Student: An isoleucine stands out in the target's tail, a branched, greasy side chain just before the closing threonine and two glycines. The target is the molybdopterin synthase sulfur carrier subunit from Synechococcus.

Its sequence is: MTTATVRVLLFGRLREEHGWRERRVELPRPATTAAQLQEALGIHCPGLRWAVNQDFAPPDHLLQPDDELAFLPPITGG

The starting binder, a helical miniprotein, is: QKSREKELYRILLRMAKIISKKTGRDEEDVREQLEYTLRILLRPGNLSLEEIIREMIKIAGDPDVDYEEVVSQ

Computed backbone of the complex, before any changes:
Amino acid sequence: MTTATVRVLLFGRLREEHGWRERRVELPRPATTAAQLQEALGIHCPGLRWAVNQDFAPPDHLLQPDDELAFLPPITGG
Amino acid sequence: QKSREKELYRILLRMAKIISKKTGRDEEDVREQLEYTLRILLRPGNLSLEEIIREMIKIAGDPDVDYEEVVSQ
């Protein structure tokens, strides 16, 4: 069995805080949600929105192999 | 179609300038985030130009960004 990976995109302040814009990330387990991967990456952002494959997704969305997951912070405020 | 997308892109660039000035964020980073958001909003294909612009303002999380300001020439 090959290990499932997803492509993670960061925007805004997350790029500055973490030092990268995009990377392929291994799922820690087969049933990994967007929020679980966020926590595994050490990303903490009040008001964050998630998008999977260019569609807004809830934090409990289950990720699939080769998904694109974007973390979209509030552009202002917050 | 293409005319609508060109107009949306011009408005997006104006939004990025406004937001960058208000927040101090890099204009290019703001632009990229807005472009990604626009692609999401365009997928259904049934939103009007005004609806897309208002949703982008809402998603940007800045109630001070004014619709008329972003659509002006």

Tutor: That is the target's Ile75. All structures and binding effects here are computed estimates, untested by experiment. Each design is compared with the reference, the best binder so far.

Student: The binder's Tyr36 lies against the target's Leu9, Phe11, Gln54, Glu68, Ala70 and Leu72, hydrogen bonding to Glu68. Is tyrosine 36 to phenylalanine beneficial, detrimental or neutral?

Tutor: Neutral, by prediction, so the reference stays. The ring loses Glu68 but keeps its other partners, suggesting that the hydroxyl adds little on this largely hydrophobic patch.

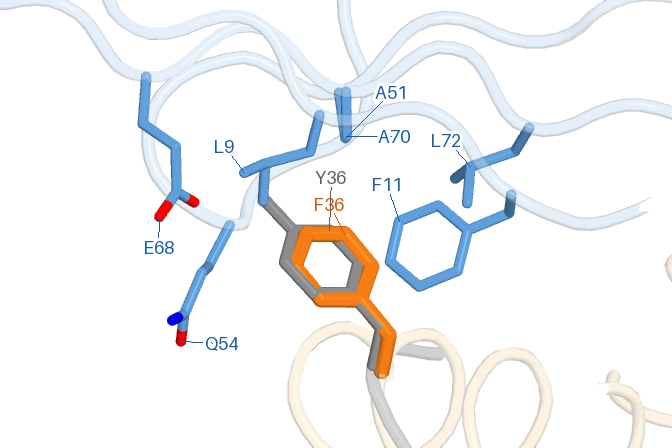
Tyrosine 36 to phenylalanine near the target's Leu9, Phe11 and Glu68, with the old side chain gray, the new one orange and target residues blue. Each close-up shows one of several predicted models, with close polar atoms joined by dashes; only those that persist from model to model count as bonds in the text.

Student: In the binder's loops, Arg25 touches the target's Ile75 and bonds to its backbone, while Asp62 touches Thr76 and bonds to it through its own backbone. Suppose we introduce arginine 25 to tyrosine and aspartate 62 to asparagine?

Tutor: Predicted binding improves, and this becomes the reference. Tyr25 rests on Ile75 and Thr76 and hydrogen bonds to the Thr76 backbone, while Asn62 only grazes them. A ring may suit the tail, though the substitutions share the credit.

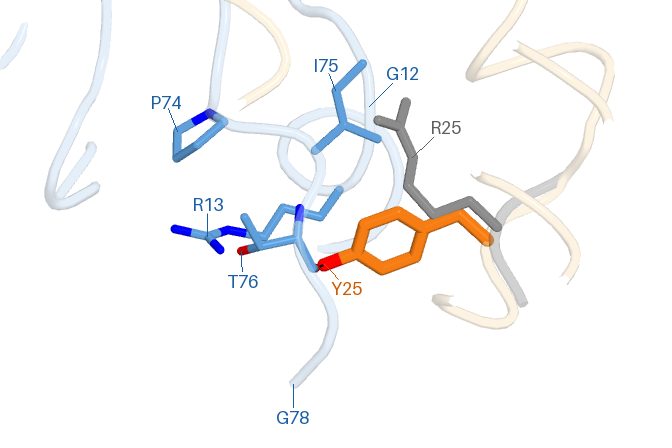
Arginine 25 to tyrosine beside the target's Arg13, Ile75 and Thr76.

Student: Gln33, in the binder's second helix, contacts the target's Phe11, Leu72, Pro73 and Ile75 and hydrogen bonds to the Pro73 backbone. Which direction does binding move with glutamine 33 to proline, plus tyrosine 25 to glutamine at the tail contact?

Tutor: Sharply downward, in the prediction. Pro33 keeps only Phe11 and Ile75, and Gln25 hardly reaches the tail. Both hydrogen bonds disappear, and proline may also distort the helix.

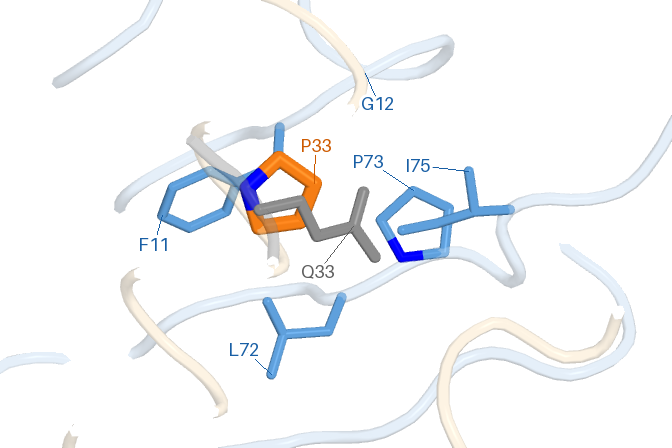
Glutamine 33 to proline near the target's Phe11, Pro73 and Ile75.

Student: The binder's Gln1 has no lasting target contact. Does glutamine 1 to serine weaken the interaction?

Tutor: No, the modelled interaction tightens, and serine joins the reference. Ser1 has no lasting contact either. The binder's Asp29 gains a salt bridge to the target's Arg21, but the contacts don't explain how that could follow.

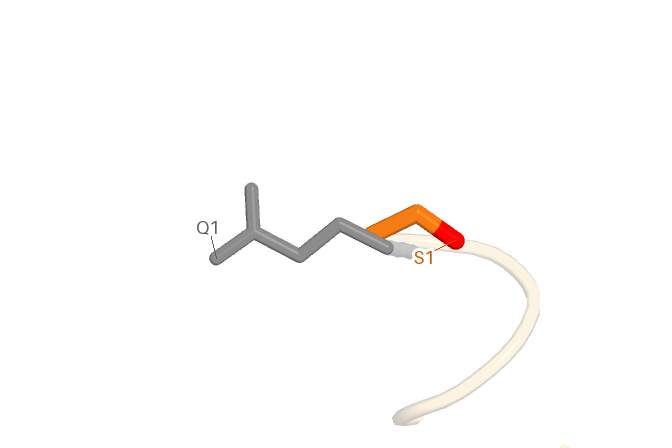
Glutamine 1 to serine, with no target residue near enough to draw.

Student: Beyond Tyr36 on its hydrophobic patch, the binder's Arg39 grazes the target's Gln54, and Arg43 touches Gln54 and bonds to the Asn53 and Gln54 backbones. Would tyrosine 36 to aspartate, arginine 39 to lysine and arginine 43 to leucine make binding worse or better?

Tutor: Much worse, as predicted, with no reliable binding arrangement from which to read contacts. Plausibly, aspartate is too short and charged for the patch, and leucine's side chain cannot donate hydrogen bonds.

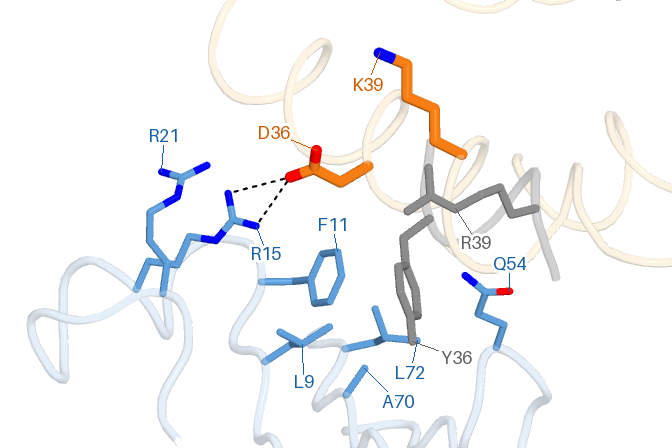
Tyrosine 36 to aspartate and arginine 39 to lysine, with the target's Phe11, Gln54 and Leu72.

Student: The binder's Val30 touches the target's Ile75, and Glu32 forms salt bridges with Arg15 and Arg21. What label fits valine 30 to tyrosine with glutamate 32 to alanine?

Tutor: Strongly detrimental, by prediction. Ala32 loses both bridges and just brushes Phe11. Tyr30 still meets Ile75, but the binder's Tyr25 loses that contact and its hydrogen bond. Crowding and lost charge pairing could both contribute.

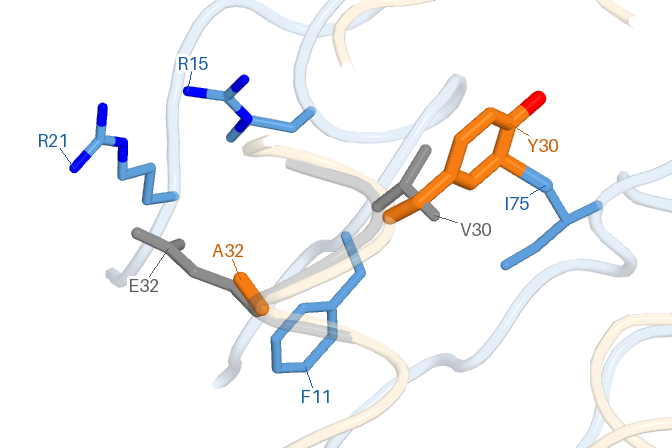
Glutamate 32 to alanine and valine 30 to tyrosine, with the target's Arg15, Arg21 and Ile75.

Student: The binder's Gln33 bonds to the target's Pro73 amid hydrophobic neighbors. What would happen with glutamine 33 to methionine alone?

Tutor: Binding is expected to weaken greatly. Met33 touches the same target residues but loses the hydrogen bond. With nothing else substituted, this suggests that greasy contact cannot replace an amide that satisfies a backbone carbonyl.

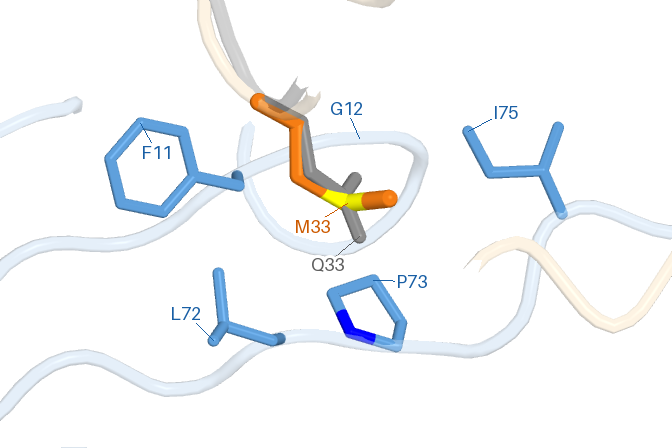
Glutamine 33 to methionine among the target's Phe11, Leu72, Pro73 and Ile75.

Student: Take the binder's arginine-pairing Glu32 and Pro73-bonding Gln33 together. Which way does binding go with glutamate 32 to aspartate and glutamine 33 to leucine?

Tutor: Downward, in the model. Asp32 keeps both salt bridges and nestles against the target's Phe11 and Arg15. Leu33 loses Pro73 and its hydrogen bond, making it the likelier cause.

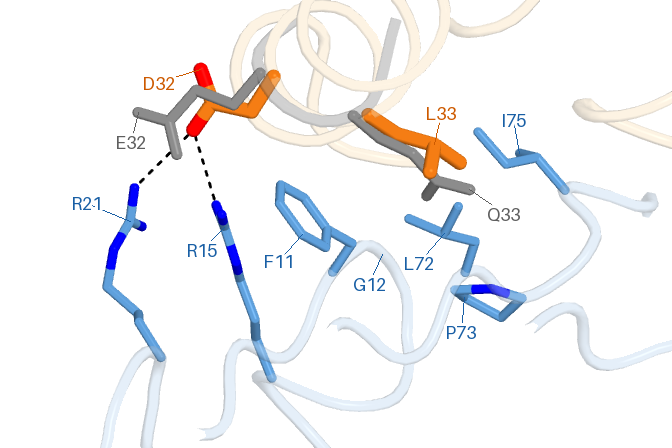
Glutamine 33 to leucine and glutamate 32 to aspartate, with the target's Arg15, Arg21 and Pro73.

Student: The binder's Ile40 sits on the target's Gln54 and Phe56, near the glancing Arg39 and backbone-bonding Arg43. Do arginine 39 to glutamine, isoleucine 40 to leucine and arginine 43 to phenylalanine weaken the interaction?

Tutor: Yes, greatly, according to the prediction. Gln39 still skims Gln54 and Leu40 adds the target's Ala51 and Asp55, but Phe43 finds no steady partner. The extra packing may not repay the lost backbone bonds.

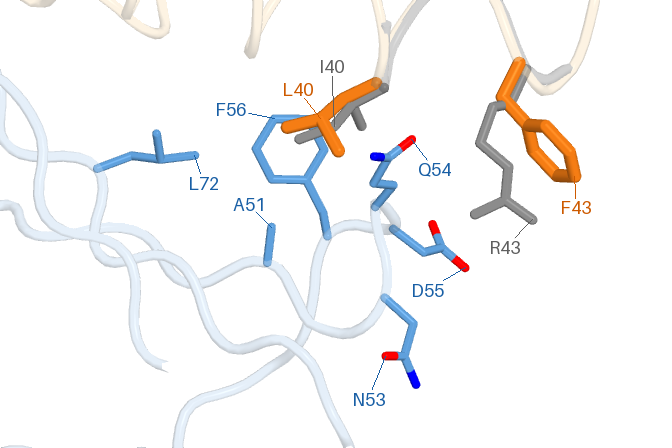
Isoleucine 40 to leucine and arginine 43 to phenylalanine near the target's Asn53, Gln54 and Phe56.

Student: The binder's Thr23 touches the target's Thr76 and Gly77, Tyr36 covers the Phe11 patch, and Ile59 meets Arg49 and Phe56. Would threonine 23 to asparagine, tyrosine 36 to arginine and isoleucine 59 to tryptophan be worse or better?

Tutor: Far worse, by prediction, and the complex is too uncertain to describe. A charge on the hydrophobic patch is a plausible cause, as is tryptophan's bulk.

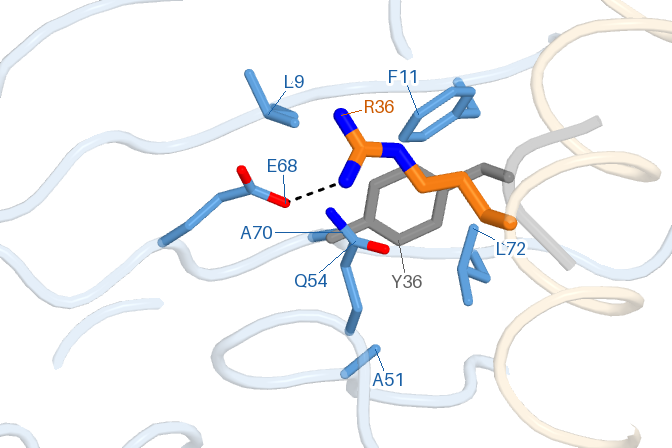
Tyrosine 36 to arginine near the target's Leu9, Phe11 and Leu72.

Student: The binder's Asp29 pairs with the target's Arg15 and Arg21. How would you label aspartate 29 to glutamate, with tyrosine 36 to glutamine on the patch and arginine 43 to histidine at the Asn53 and Gln54 backbones?

Tutor: Very detrimental, as computed. Glu29 preserves both bridges, but Gln36 retains only Phe11 and Leu72, and His43 trades its backbone bonds for a hydrogen bond to the target's Asp55. Those losses probably dominate.

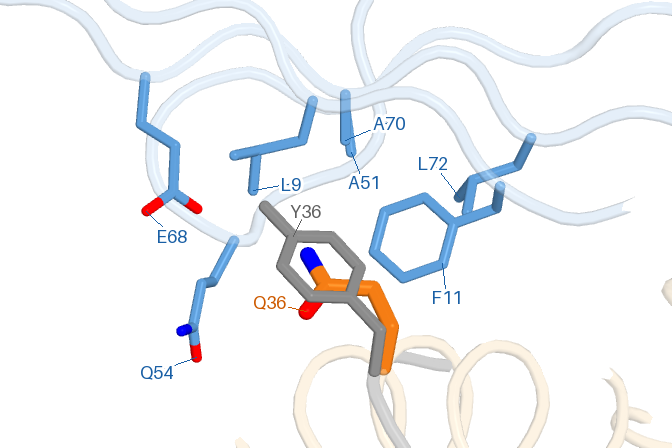
Tyrosine 36 to glutamine beside the target's Phe11, Ala70 and Leu72.

Student: The binder's Lys58 only brushes the target's Arg49, while Gln33 holds the Pro73 backbone. Suppose we make glutamine 33 to tryptophan and lysine 58 to alanine?

Tutor: Predicted binding weakens. Ala58 has no steady contact, and Trp33 keeps the Pro73 hydrogen bond. However, the binder's Tyr25 loses its bond to Thr76, and Val30 leaves Ile75. The large ring may displace its neighbors, so fit seems to matter as well as bonding.

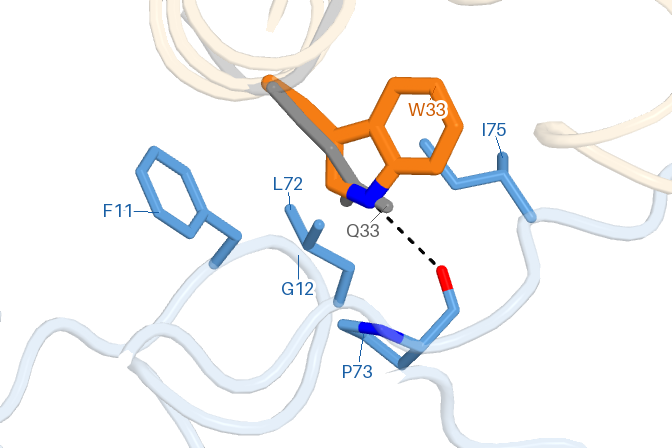
Glutamine 33 to tryptophan near the target's Phe11, Pro73 and Ile75.

Student: The binder's Val30 rests on the target's Ile75, and Tyr36 on the Phe11 patch. Where does binding move with valine 30 to glutamate and tyrosine 36 to methionine?

Tutor: Steeply downward, in the model. Glu30 scarcely touches the target's Gly12 and Ile75, Met36 keeps only Phe11 and Gln54, and the binder's Tyr25 loses Ile75 and its hydrogen bond. A charge likely suits Ile75 poorly, and methionine seems to cover less than a ring.

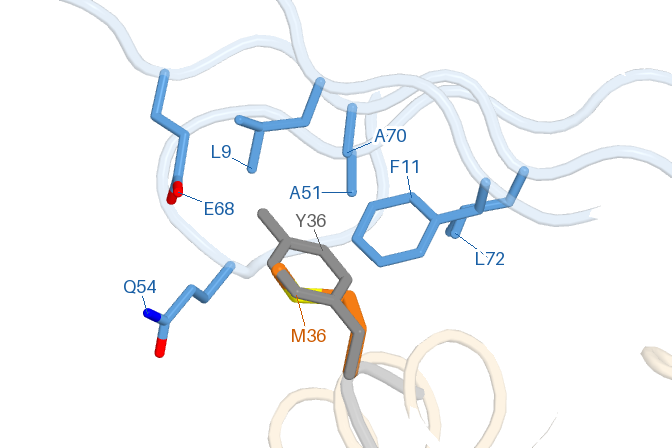
Tyrosine 36 to methionine near the target's Leu9, Phe11 and Gln54.

Student: The binder's Thr23 meets the target's Thr76 and Gly77, and Arg39 grazes Gln54. Do threonine 23 to asparagine and arginine 39 to lysine weaken the interaction?

Tutor: No, it is predicted to be essentially unaffected, and the reference stays. Asn23 keeps Gly77, which the binder's Tyr25 now also touches, and Lys39 still grazes Gln54. Both substitutions appear tolerable, which points to their companions in the earlier designs.

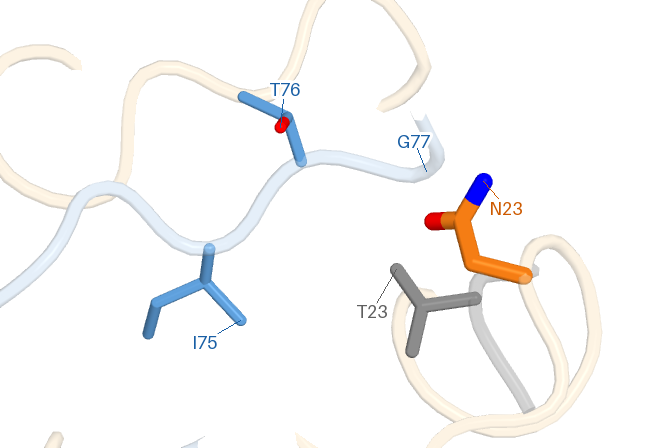
Threonine 23 to asparagine beside the target's Ile75, Thr76 and Gly77.

Student: The binder's Val30 and Gln33 both touch the target's Ile75, and in the reference Asn62 bonds to its backbone. Would valine 30 to lysine, glutamine 33 to tryptophan and asparagine 62 to isoleucine be worse or better?

Tutor: Considerably worse, by prediction. Lys30 bonds to the Ile75 backbone and Trp33 to that of Pro73, but Ile62 only rests on Thr76. The binder's Tyr25 loses Ile75, and Asp29 loses Arg21. Larger side chains may disturb the fit around the tail.

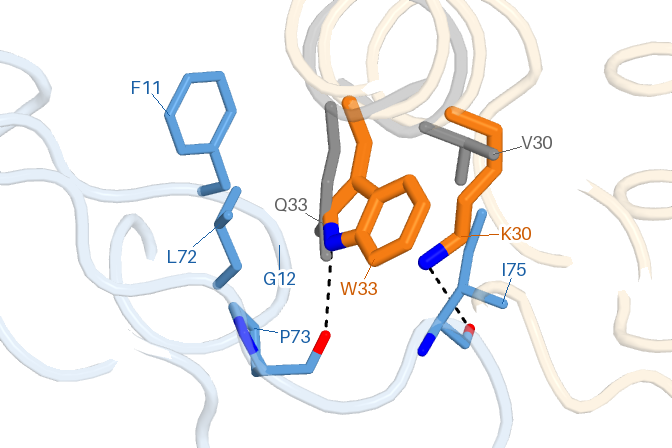
Glutamine 33 to tryptophan and valine 30 to lysine near the target's Pro73 and Ile75.

Student: In the binder's first helix, Lys6 has no steady contact and Ile19 touches the target's Ile75. What label fits lysine 6 to arginine and isoleucine 19 to leucine, with tyrosine 36 to phenylalanine on the patch?

Tutor: Beneficial, by prediction, making this the reference. Arg6 has no steady partner, Leu19 keeps Ile75, and Phe36 loses only Glu68. The binder's Thr23 shifts from Gly77 to Ile75. Phenylalanine alone was neutral earlier, so the first helix may contribute, but no substitution can be singled out.

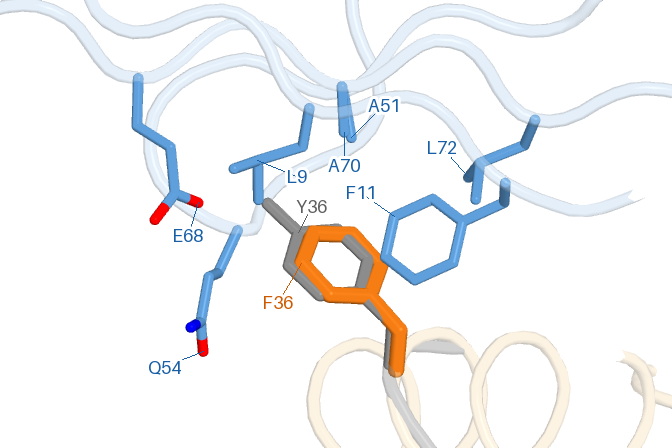
Tyrosine 36 to phenylalanine among the target's Leu9, Phe11, Ala70 and Leu72.

Student: Which design is best overall?

Tutor: That one, with a confidently modelled interface and far better predicted binding than the start. It carries Ser1, Arg6, Leu19, Tyr25, Phe36 and Asn62.

Its sequence is: SKSRERELYRILLRMAKILSKKTGYDEEDVREQLEFTLRILLRPGNLSLEEIIREMIKIAGNPDVDYEEVVSQ

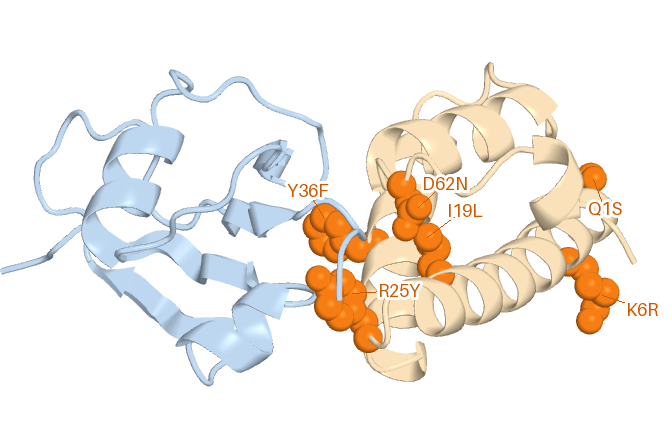
The final complex, with the target pale blue, the binder pale orange and side chains that differ from the start as orange spheres.

Student: What does this target want from a binder?

Tutor: The predictions favor a close fit around the target's Ile75, supplied by the binder's Leu19, Thr23, Tyr25, Val30 and Ala60, with Tyr25 and Asn62 bonding to the tail's backbone. They favor glutamine at binder position 33 for the Pro73 backbone, and phenylalanine or tyrosine at 36 for the Phe11 patch.

Around that core, they favor acids at binder positions 29 and 32 facing the target's Arg15 and Arg21, arginine at 43 for the Asn53 and Gln54 backbones, and isoleucines at 40 and 59 against Phe56.

They argue against replacing Gln33, removing the ring at 36, putting bulk or charge at 30, or giving up Arg43, although the evidence for the last three comes only from combined substitutions.